Our target is FlbT, a repressor of flagellum biosynthesis from Alphaproteobacteria. The site we're looking at spans strands, loops and helices, and mixes hydrophobic side chains with charged ones. Nothing here has been through an assay: every structure and every effect on binding is a model's prediction.

The target sequence is: MALKLSLKPGEKFVVNGAVIANGDRRSSLVIQNKVSILREKDIMRQEDVNTPARRIYFPIMLCYLDPDSRAKYIEEFMTRMTEFMSVVEDPEAKARCIEISADVMNSNYYRALMTCKKLFDYEKKRLEYVP

We start from this nanobody: QVQLVESGGGLVQPGGSLRLSCAASGFTDSFFVAGWFRQDPGKEREFVAALNVINNKAAYADSVKGRFTISRDNAKNTLYLQMNNPKPEDTAVYYCARSDWFFISGDPSEYDYWGQGTQVTVSS

The predicted pose of the binder on its target:
Amino acid sequence: MALKLSLKPGEKFVVNGAVIANGDRRSSLVIQNKVSILREKDIMRQEDVNTPARRIYFPIMLCYLDPDSRAKYIEEFMTRMTEFMSVVEDPEAKARCIEISADVMNSNYYRALMTCKKLFDYEKKRLEYVP
Amino acid sequence: QVQLVESGGGLVQPGGSLRLSCAASGFTDSFFVAGWFRQDPGKEREFVAALNVINNKAAYADSVKGRFTISRDNAKNTLYLQMNNPKPEDTAVYYCARSDWFFISGDPSEYDYWGQGTQVTVSS
Repeated sequence: MALKLSLKPGEKFVVNGAVIANGDRRSSLVIQNKVSILREKDIMRQEDVNTPARRIYFPIMLCYLDPDSRAKYIEEFMTRMTEFMSVVEDPEAKARCIEISADVMNSNYYRALMTCKKLFDYEKKRLEYVP
Repeated sequence: QVQLVESGGGLVQPGGSLRLSCAASGFTDSFFVAGWFRQDPGKEREFVAALNVINNKAAYADSVKGRFTISRDNAKNTLYLQMNNPKPEDTAVYYCARSDWFFISGDPSEYDYWGQGTQVTVSS
């Protein structure tokens, strides 16, 4: 299935290790194959790494952006996931954690990121429980 | 408010050395790339060096490679530019800058925060 991207002037994205920046005009691209795209808005800033789920998201994002340092990021991911799972009570949130962990171990980083976004919703509902 | 303040500029003789510092205040770490640019009067800012603060990878302009070294003190939130064997062509106002984008760019428009600049003059 084709994916259509509408890009603002100067908007950037990452696809399969390539960093692409749009020029100075709005443009539209059609990607004719299924690909995983990390857009500018999906790149989490350090100031936003302020919840347990975001501390899981950030090292996964870095695995995608910077494969050369992947081992370091996976180590951080394991630490943050272990911390999160030690306090999670909700069975559905635990299932998401297992799903994320499996995806990371299989180098499916984009899919892991999308699943990790569902943990952000869990945290919004249960902020007092999340350290 | 985030502020970047350069220091360490001044007069240096060719073949000497000088170290520039950039102190950050405003207590934010919301950036990936910190770098140095320089500017002659009437010209655009020119890329000198940059560092990704997450993976510690550095990039240098060809004109300074092997002579200048960029580094950072995480504890002090301070960026450095060690200028060894400076040449008269290195005379410029030096600016530190920070970017929210993960990848290093030599394009000044990709940097979100700028200092006021410090003058470096290499005598000839």

Numbering runs sequentially along each chain, without an antibody scheme. Swaps are always in the binder, the residues they touch belong to the target, and each variant is compared with the parent sequence, the best design so far.

We begin with S30N+F32M+I54F+D100E. In CDR1, Ser30 rests on target Glu47, and Phe32 on Ile43 and Phe58. In CDR2, Ile54 meets Gln46, Leu62 and Tyr73, and in CDR3, Asp100 forms a salt bridge with Arg45. After these swaps, the predicted affinity is far lower. No reliable pose emerges, and we can't single out a cause.

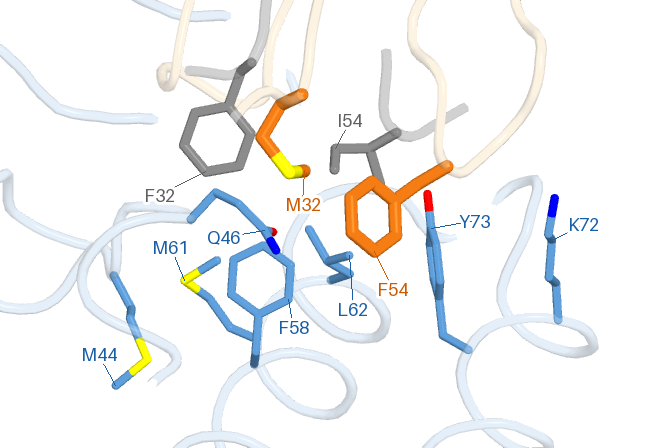
I54F and F32M near target Gln46, Phe58, Leu62 and Tyr73, with old side chains gray, new ones orange and target residues blue. Throughout, dashed lines are the polar contacts of just the one model drawn; the text follows the consensus of the predictions, so the two can differ.

Next, S30P+I54V+D100N+F102R revisits three of those positions and adds Phe102, which lies against target Leu62, Leu65 and Asp66. Once these swaps are made, the modelled interaction is badly undermined. The binder has no convincing placement. Putting a charge beside two leucines may be costly, but any of the four could contribute.

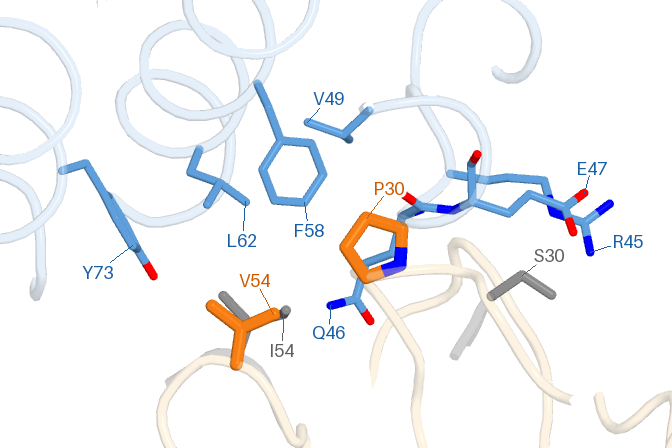
I54V and S30P, overlaid on the parent pose, near target Gln46, Glu47, Phe58 and Leu62.

F31T+F32A+F102L+F103Y replaces four phenylalanines. We've met Phe32 and Phe102; Phe31 grazes target Gln46, and Phe103 covers Val14, Val19 and Leu65. Incorporating this set is predicted to reduce affinity sharply. The pose becomes uncertain, perhaps because so much hydrophobic surface changes together.

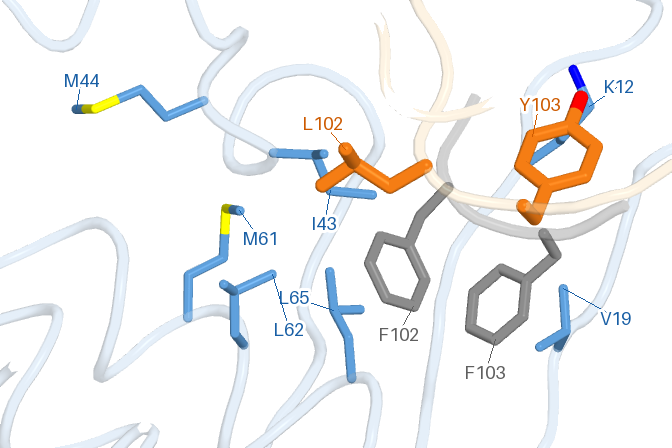
F103Y and F102L, overlaid on the parent pose, near target Val19, Ile43, Leu62 and Leu65.

Now consider D29L, where the aspartate only brushes target Gln46. If the binder takes on this swap, its engagement is expected to be severely impaired. The model cannot place it with confidence, and that faint original contact doesn't explain why.

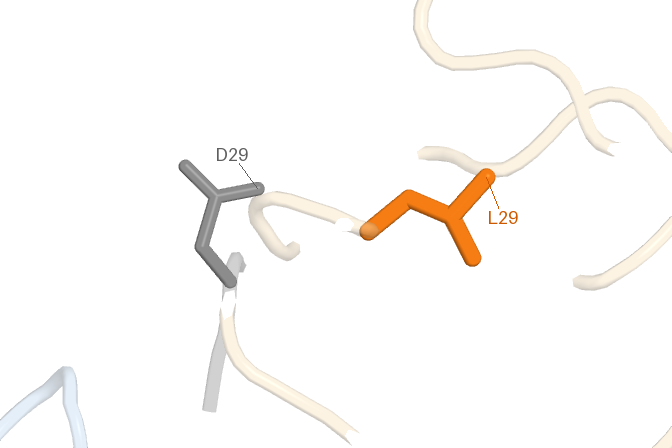
D29L, overlaid on the parent pose, with no target residue near enough to draw.

S30T+F103L alters the serine on target Glu47 and the ring over Val14, Val19 and Leu65. Once the pair is in the sequence, predicted affinity is much lower. We get no dependable complex. Both swaps look conservative, but threonine adds a branch and leucine gives up a flat aromatic face, and either might matter.

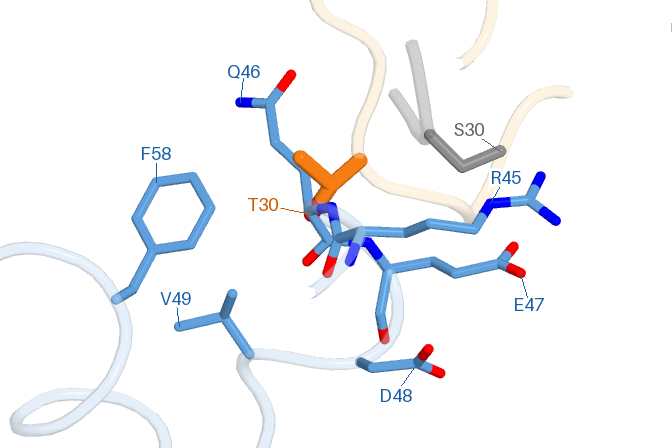
S30T, overlaid on the parent pose, near target Arg45, Gln46 and Glu47.

D100R reverses the charge that pairs with target Arg45. After this swap, the computed affinity is lower. The pose is unreliable, plausibly because a salt bridge gives way to two neighbouring positive charges.

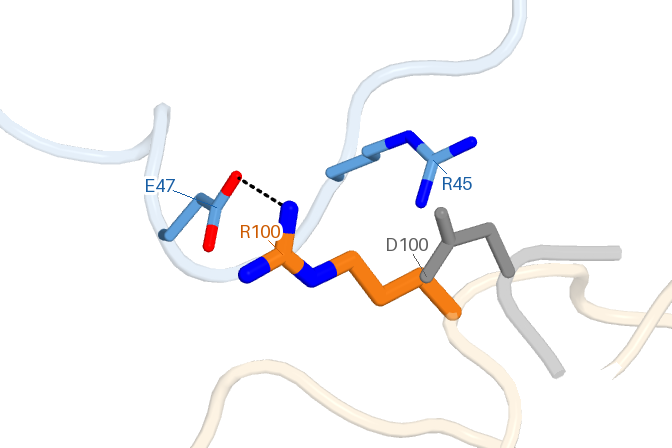
D100R with target Arg45 and Glu47.

Then we have D29Y+S30G+I54L+D100S. Asp29 skims target Gln46, Ser30 touches Glu47, Ile54 meets Gln46, Leu62 and Tyr73, and Asp100 pairs with Arg45. Once these swaps are made, the predicted interaction is strengthened, and this becomes the parent sequence.

Tyr29 now lies against target Gln46 and Glu47, while Gly30 just reaches Gln46. Leu54 settles on Phe58, with a backbone hydrogen bond to Lys72. Ser100 hydrogen-bonds to Glu47 and, backbone to backbone, to Gln46. The binder's Glu110 picks up a salt bridge to Arg45, and its Trp101 shifts toward that arginine, away from Lys12 and Glu40. A small, neutral residue at 100 may suit a spot flanked by opposite charges, though the four swaps share the credit.

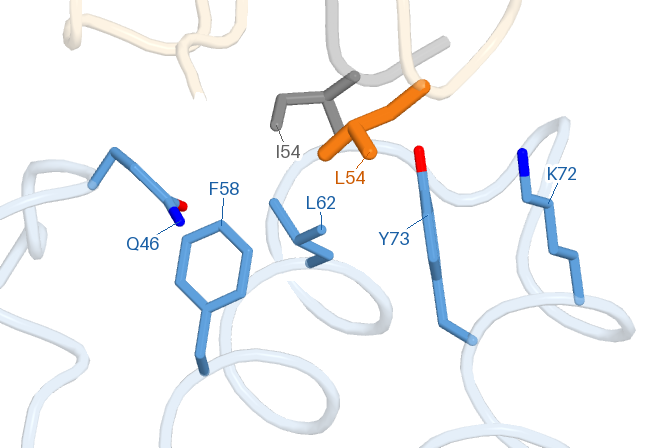
I54L among target Gln46, Phe58, Leu62, Lys72 and Tyr73.

F32P replaces a ring that now touches target Gln46 and Phe58. Incorporating it is predicted to boost affinity, so we carry it forward. Pro32 keeps only the Gln46 contact, but its neighbours gain: Gly30 makes a backbone-to-backbone hydrogen bond with target Glu47, and Phe31 and Ser100 both lean on that glutamate. Proline restricts the backbone, so it may hold CDR1 in a shape that fits.

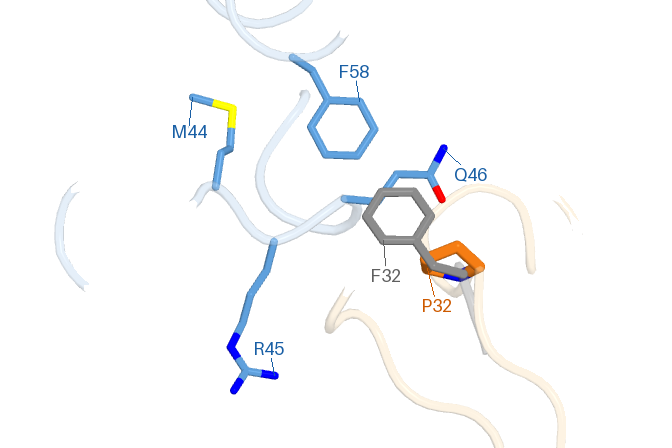
F32P beside target Arg45, Gln46 and Phe58.

S100R replaces the serine that hydrogen-bonds to target Arg45, Gln46 and Glu47. If the binder takes on this swap, its engagement will likely be greatly impaired. Arg100 does form a salt bridge with Glu47. But the serine's hydrogen bonds go, Gly30 shifts its bond from Glu47 to Gln46, and Phe31 and Pro32 lose their contacts. One new ion pair apparently can't pay for disturbing that network.

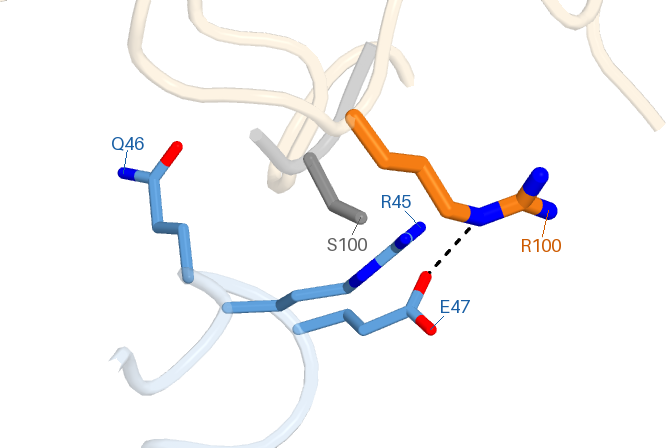
S100R with target Arg45, Gln46 and Glu47.

In L54F+K57I+S100K+F102N, Leu54 starts on target Phe58, Lys57 bridges to Asp66 and Asp68, Ser100 holds its hydrogen bonds, and Phe102 touches Leu62 and Asp66. Once these are in the sequence, affinity is expected to be far lower. No trustworthy pose remains. Isoleucine can't replace those salt bridges, which may be part of the cost.

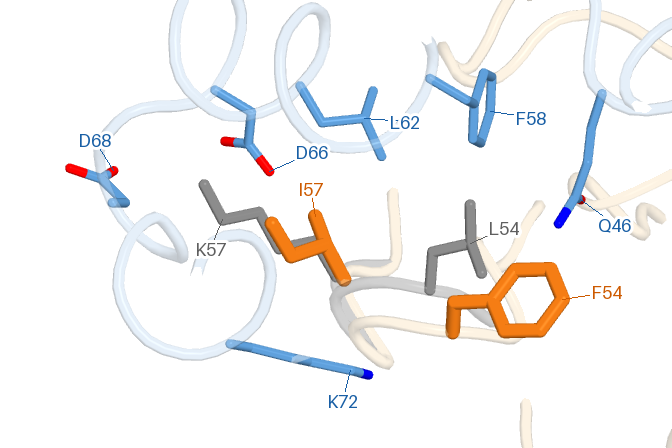
L54F and K57I, overlaid on the parent pose, near target Phe58, Leu62, Asp66 and Asp68.

F31Y+S100E+W101R+F103L changes Phe31 and Ser100, both on target Glu47, Trp101 on Ile43 and Arg45, and Phe103 on the valines and Leu65. After these swaps, the modelled affinity is much lower. The binder's position is unresolved. Like charges could be involved, since Glu100 would sit near target Glu47, and Arg101 near target Arg45.

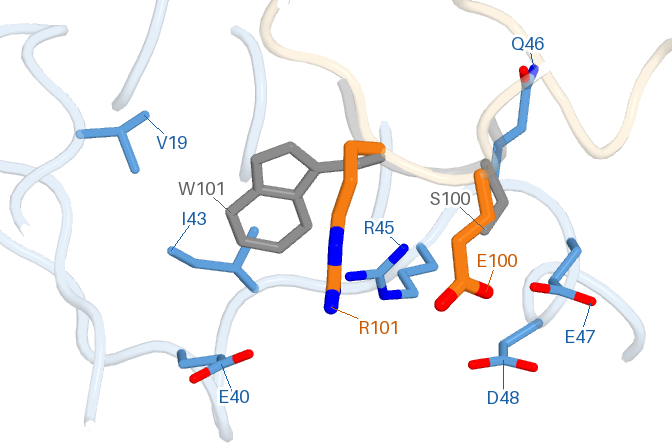
S100E and W101R, overlaid on the parent pose, near target Ile43, Arg45 and Glu47.

Take P32H+L54Y+S100Y+F103V. Pro32 touches target Gln46, Leu54 touches Phe58 and Lys72, Ser100 binds the stretch from Arg45 to Glu47, and Phe103 covers its hydrophobic patch. Once these swaps are made, the predicted interaction is heavily undermined. There is no credible pose to read. Three positions grow and one shrinks, so crowding and lost packing are both possible.

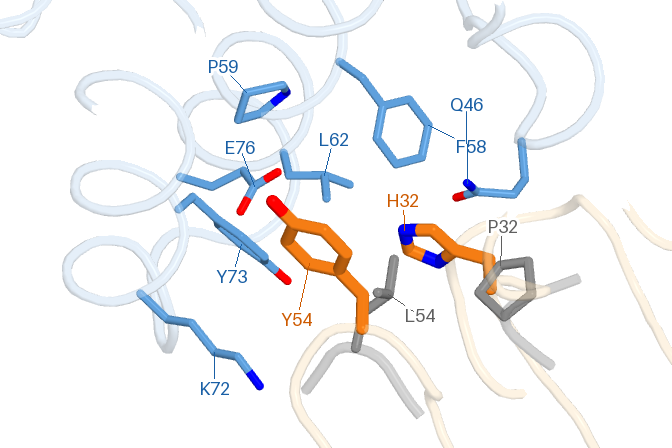
L54Y and P32H near target Gln46, Phe58, Lys72 and Tyr73.

Here is F103L by itself, replacing the ring on target Val14, Val19 and Leu65. Incorporating it is predicted to reduce affinity steeply, and the model no longer settles on a pose. This time we can assign the loss to one swap. Hydrophobicity alone seems insufficient; the patch probably needs the ring's reach and shape.

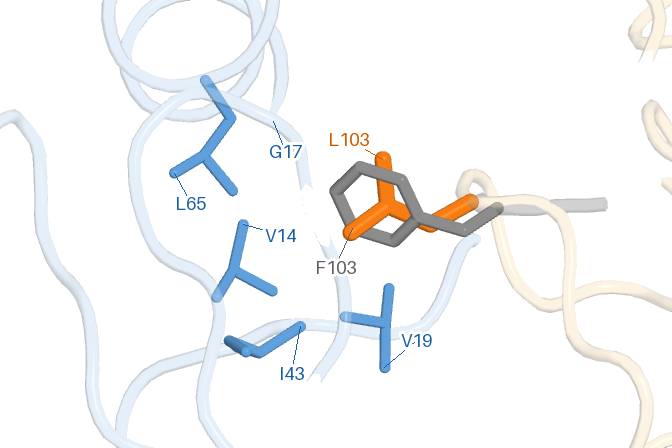
F103L with target Val14, Val19, Ile43 and Leu65.

Next door, F102P replaces the ring against target Leu62 and Asp66. If the binder takes on this swap, its engagement will likely be enhanced, and it joins the parent sequence. Pro102 rests on target Phe58, and Leu54 gains a contact with Leu62. Proline may brace CDR3 while offering a compact nonpolar surface.

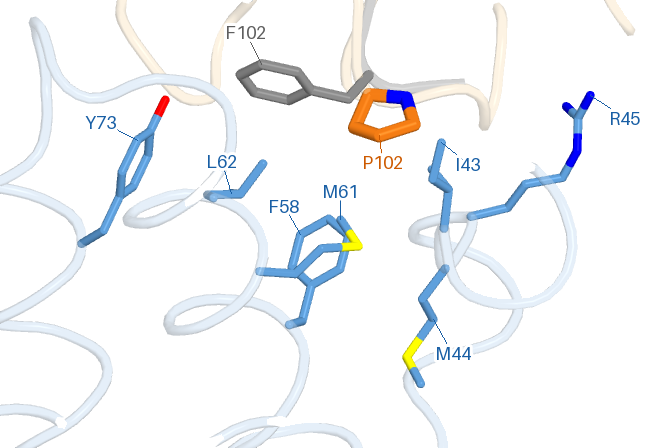
F102P among target Ile43, Phe58, Met61 and Leu62.

F31H+L54Y+S100R+P102W changes Phe31 on target Glu47, Leu54 on Phe58 and Leu62, the hydrogen-bonding Ser100, and Pro102 on Phe58. Once these are in the sequence, computed affinity is far lower. The complex is poorly defined. S100R was already costly alone, and the larger rings at 54 and 102 may add crowding.

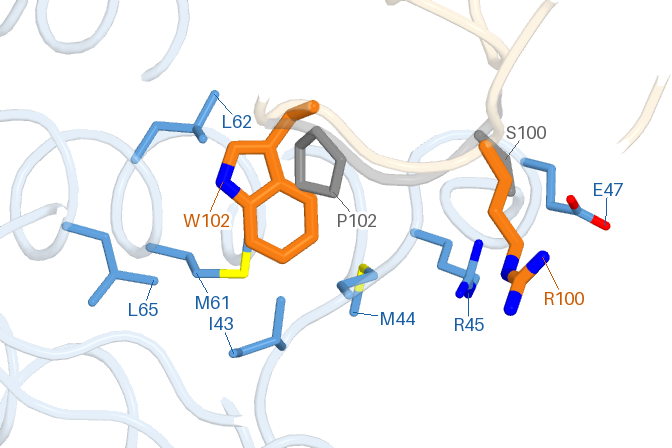
P102W and S100R, overlaid on the parent pose, near target Ile43, Arg45, Glu47 and Leu62.

Y29D+W101F restores the original aspartate where Tyr29 touches target Gln46, and trims the tryptophan lying on Lys12, Ile43 and Arg45. After these swaps, the predicted affinity is higher, and we keep both. Asp29 makes no stable contact, while Phe101 nestles against target Val14, Val19 and Ile43. The binder's Asp112 gains a salt bridge to Arg45, and Leu54 lets go of Leu62. The smaller ring may fit the hydrophobic patch better, though neither swap is tested alone.

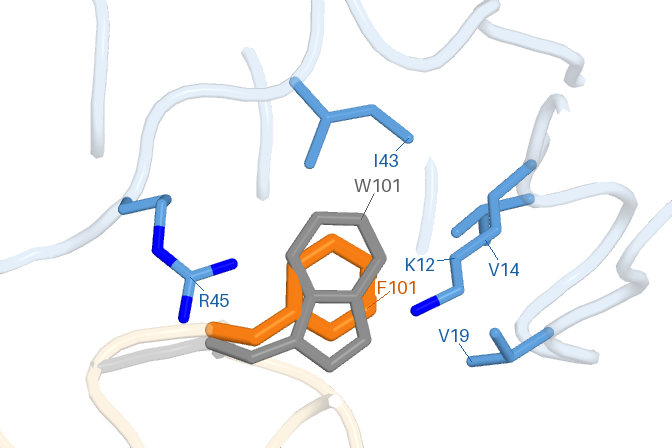
W101F with target Lys12, Val14, Val19, Ile43 and Arg45.

F103E puts a carboxylate in place of the ring on target Val14, Val19 and Leu65. Once it is made, the modelled interaction is drastically undermined. No clear pose survives. The ring's packing is gone, and burying a charge among nonpolar residues probably adds to the penalty.

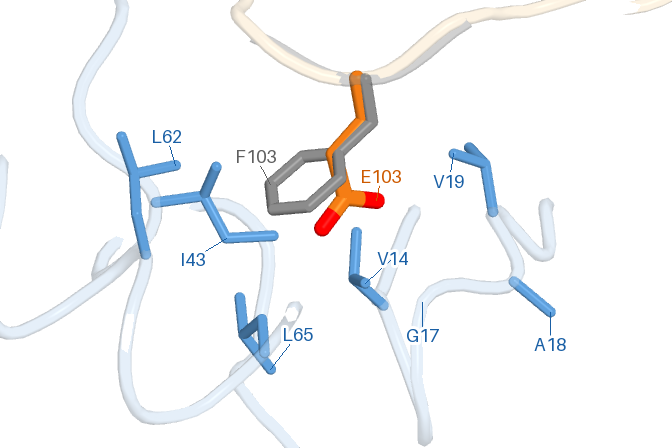
F103E, overlaid on the parent pose, near target Val14, Val19, Ile43 and Leu65.

So our best design carries S30G+F32P+I54L+D100S+W101F+F102P. It is predicted to bind far better than the starting nanobody, with a confidently modelled interface.

Its sequence is: QVQLVESGGGLVQPGGSLRLSCAASGFTDGFPVAGWFRQDPGKEREFVAALNVLNNKAAYADSVKGRFTISRDNAKNTLYLQMNNPKPEDTAVYYCARSSFPFISGDPSEYDYWGQGTQVTVSS

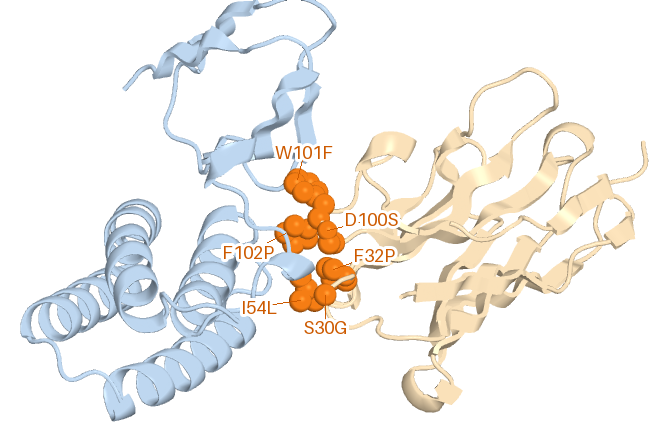
The final complex, with the target pale blue, the binder pale orange and side chains that differ from the start as orange spheres.

What does FlbT want from a binder? The predictions favor phenylalanines at binder positions 101 and 103, covering target Val14, Val19, Ile43 and Leu65. Between them they favor a proline at 102, against Ile43 and Phe58, with Leu54 also resting on Phe58.

Along the target's Arg45, Gln46 and Glu47, they favor compact residues and hydrogen bonds: Gly30, Pro32 and Ser100, with Phe31 leaning on Glu47. Around this core, the preferred design pairs its charges. Binder Lys57 meets target Asp66 and Asp68, supported by a hydrogen bond from Asn55 to Asp66. Binder Glu110 meets Lys12 and Arg45, and Asp112 also reaches Arg45, although it sits close to the like charge of Glu47.

The predictions argue most directly against leucine or glutamate at 103, arginine at 100 and, for reasons the contacts don't reveal, leucine at 29. Aromatic rings at 54 also fare poorly, but only ever alongside other swaps, so treat that warning as tentative.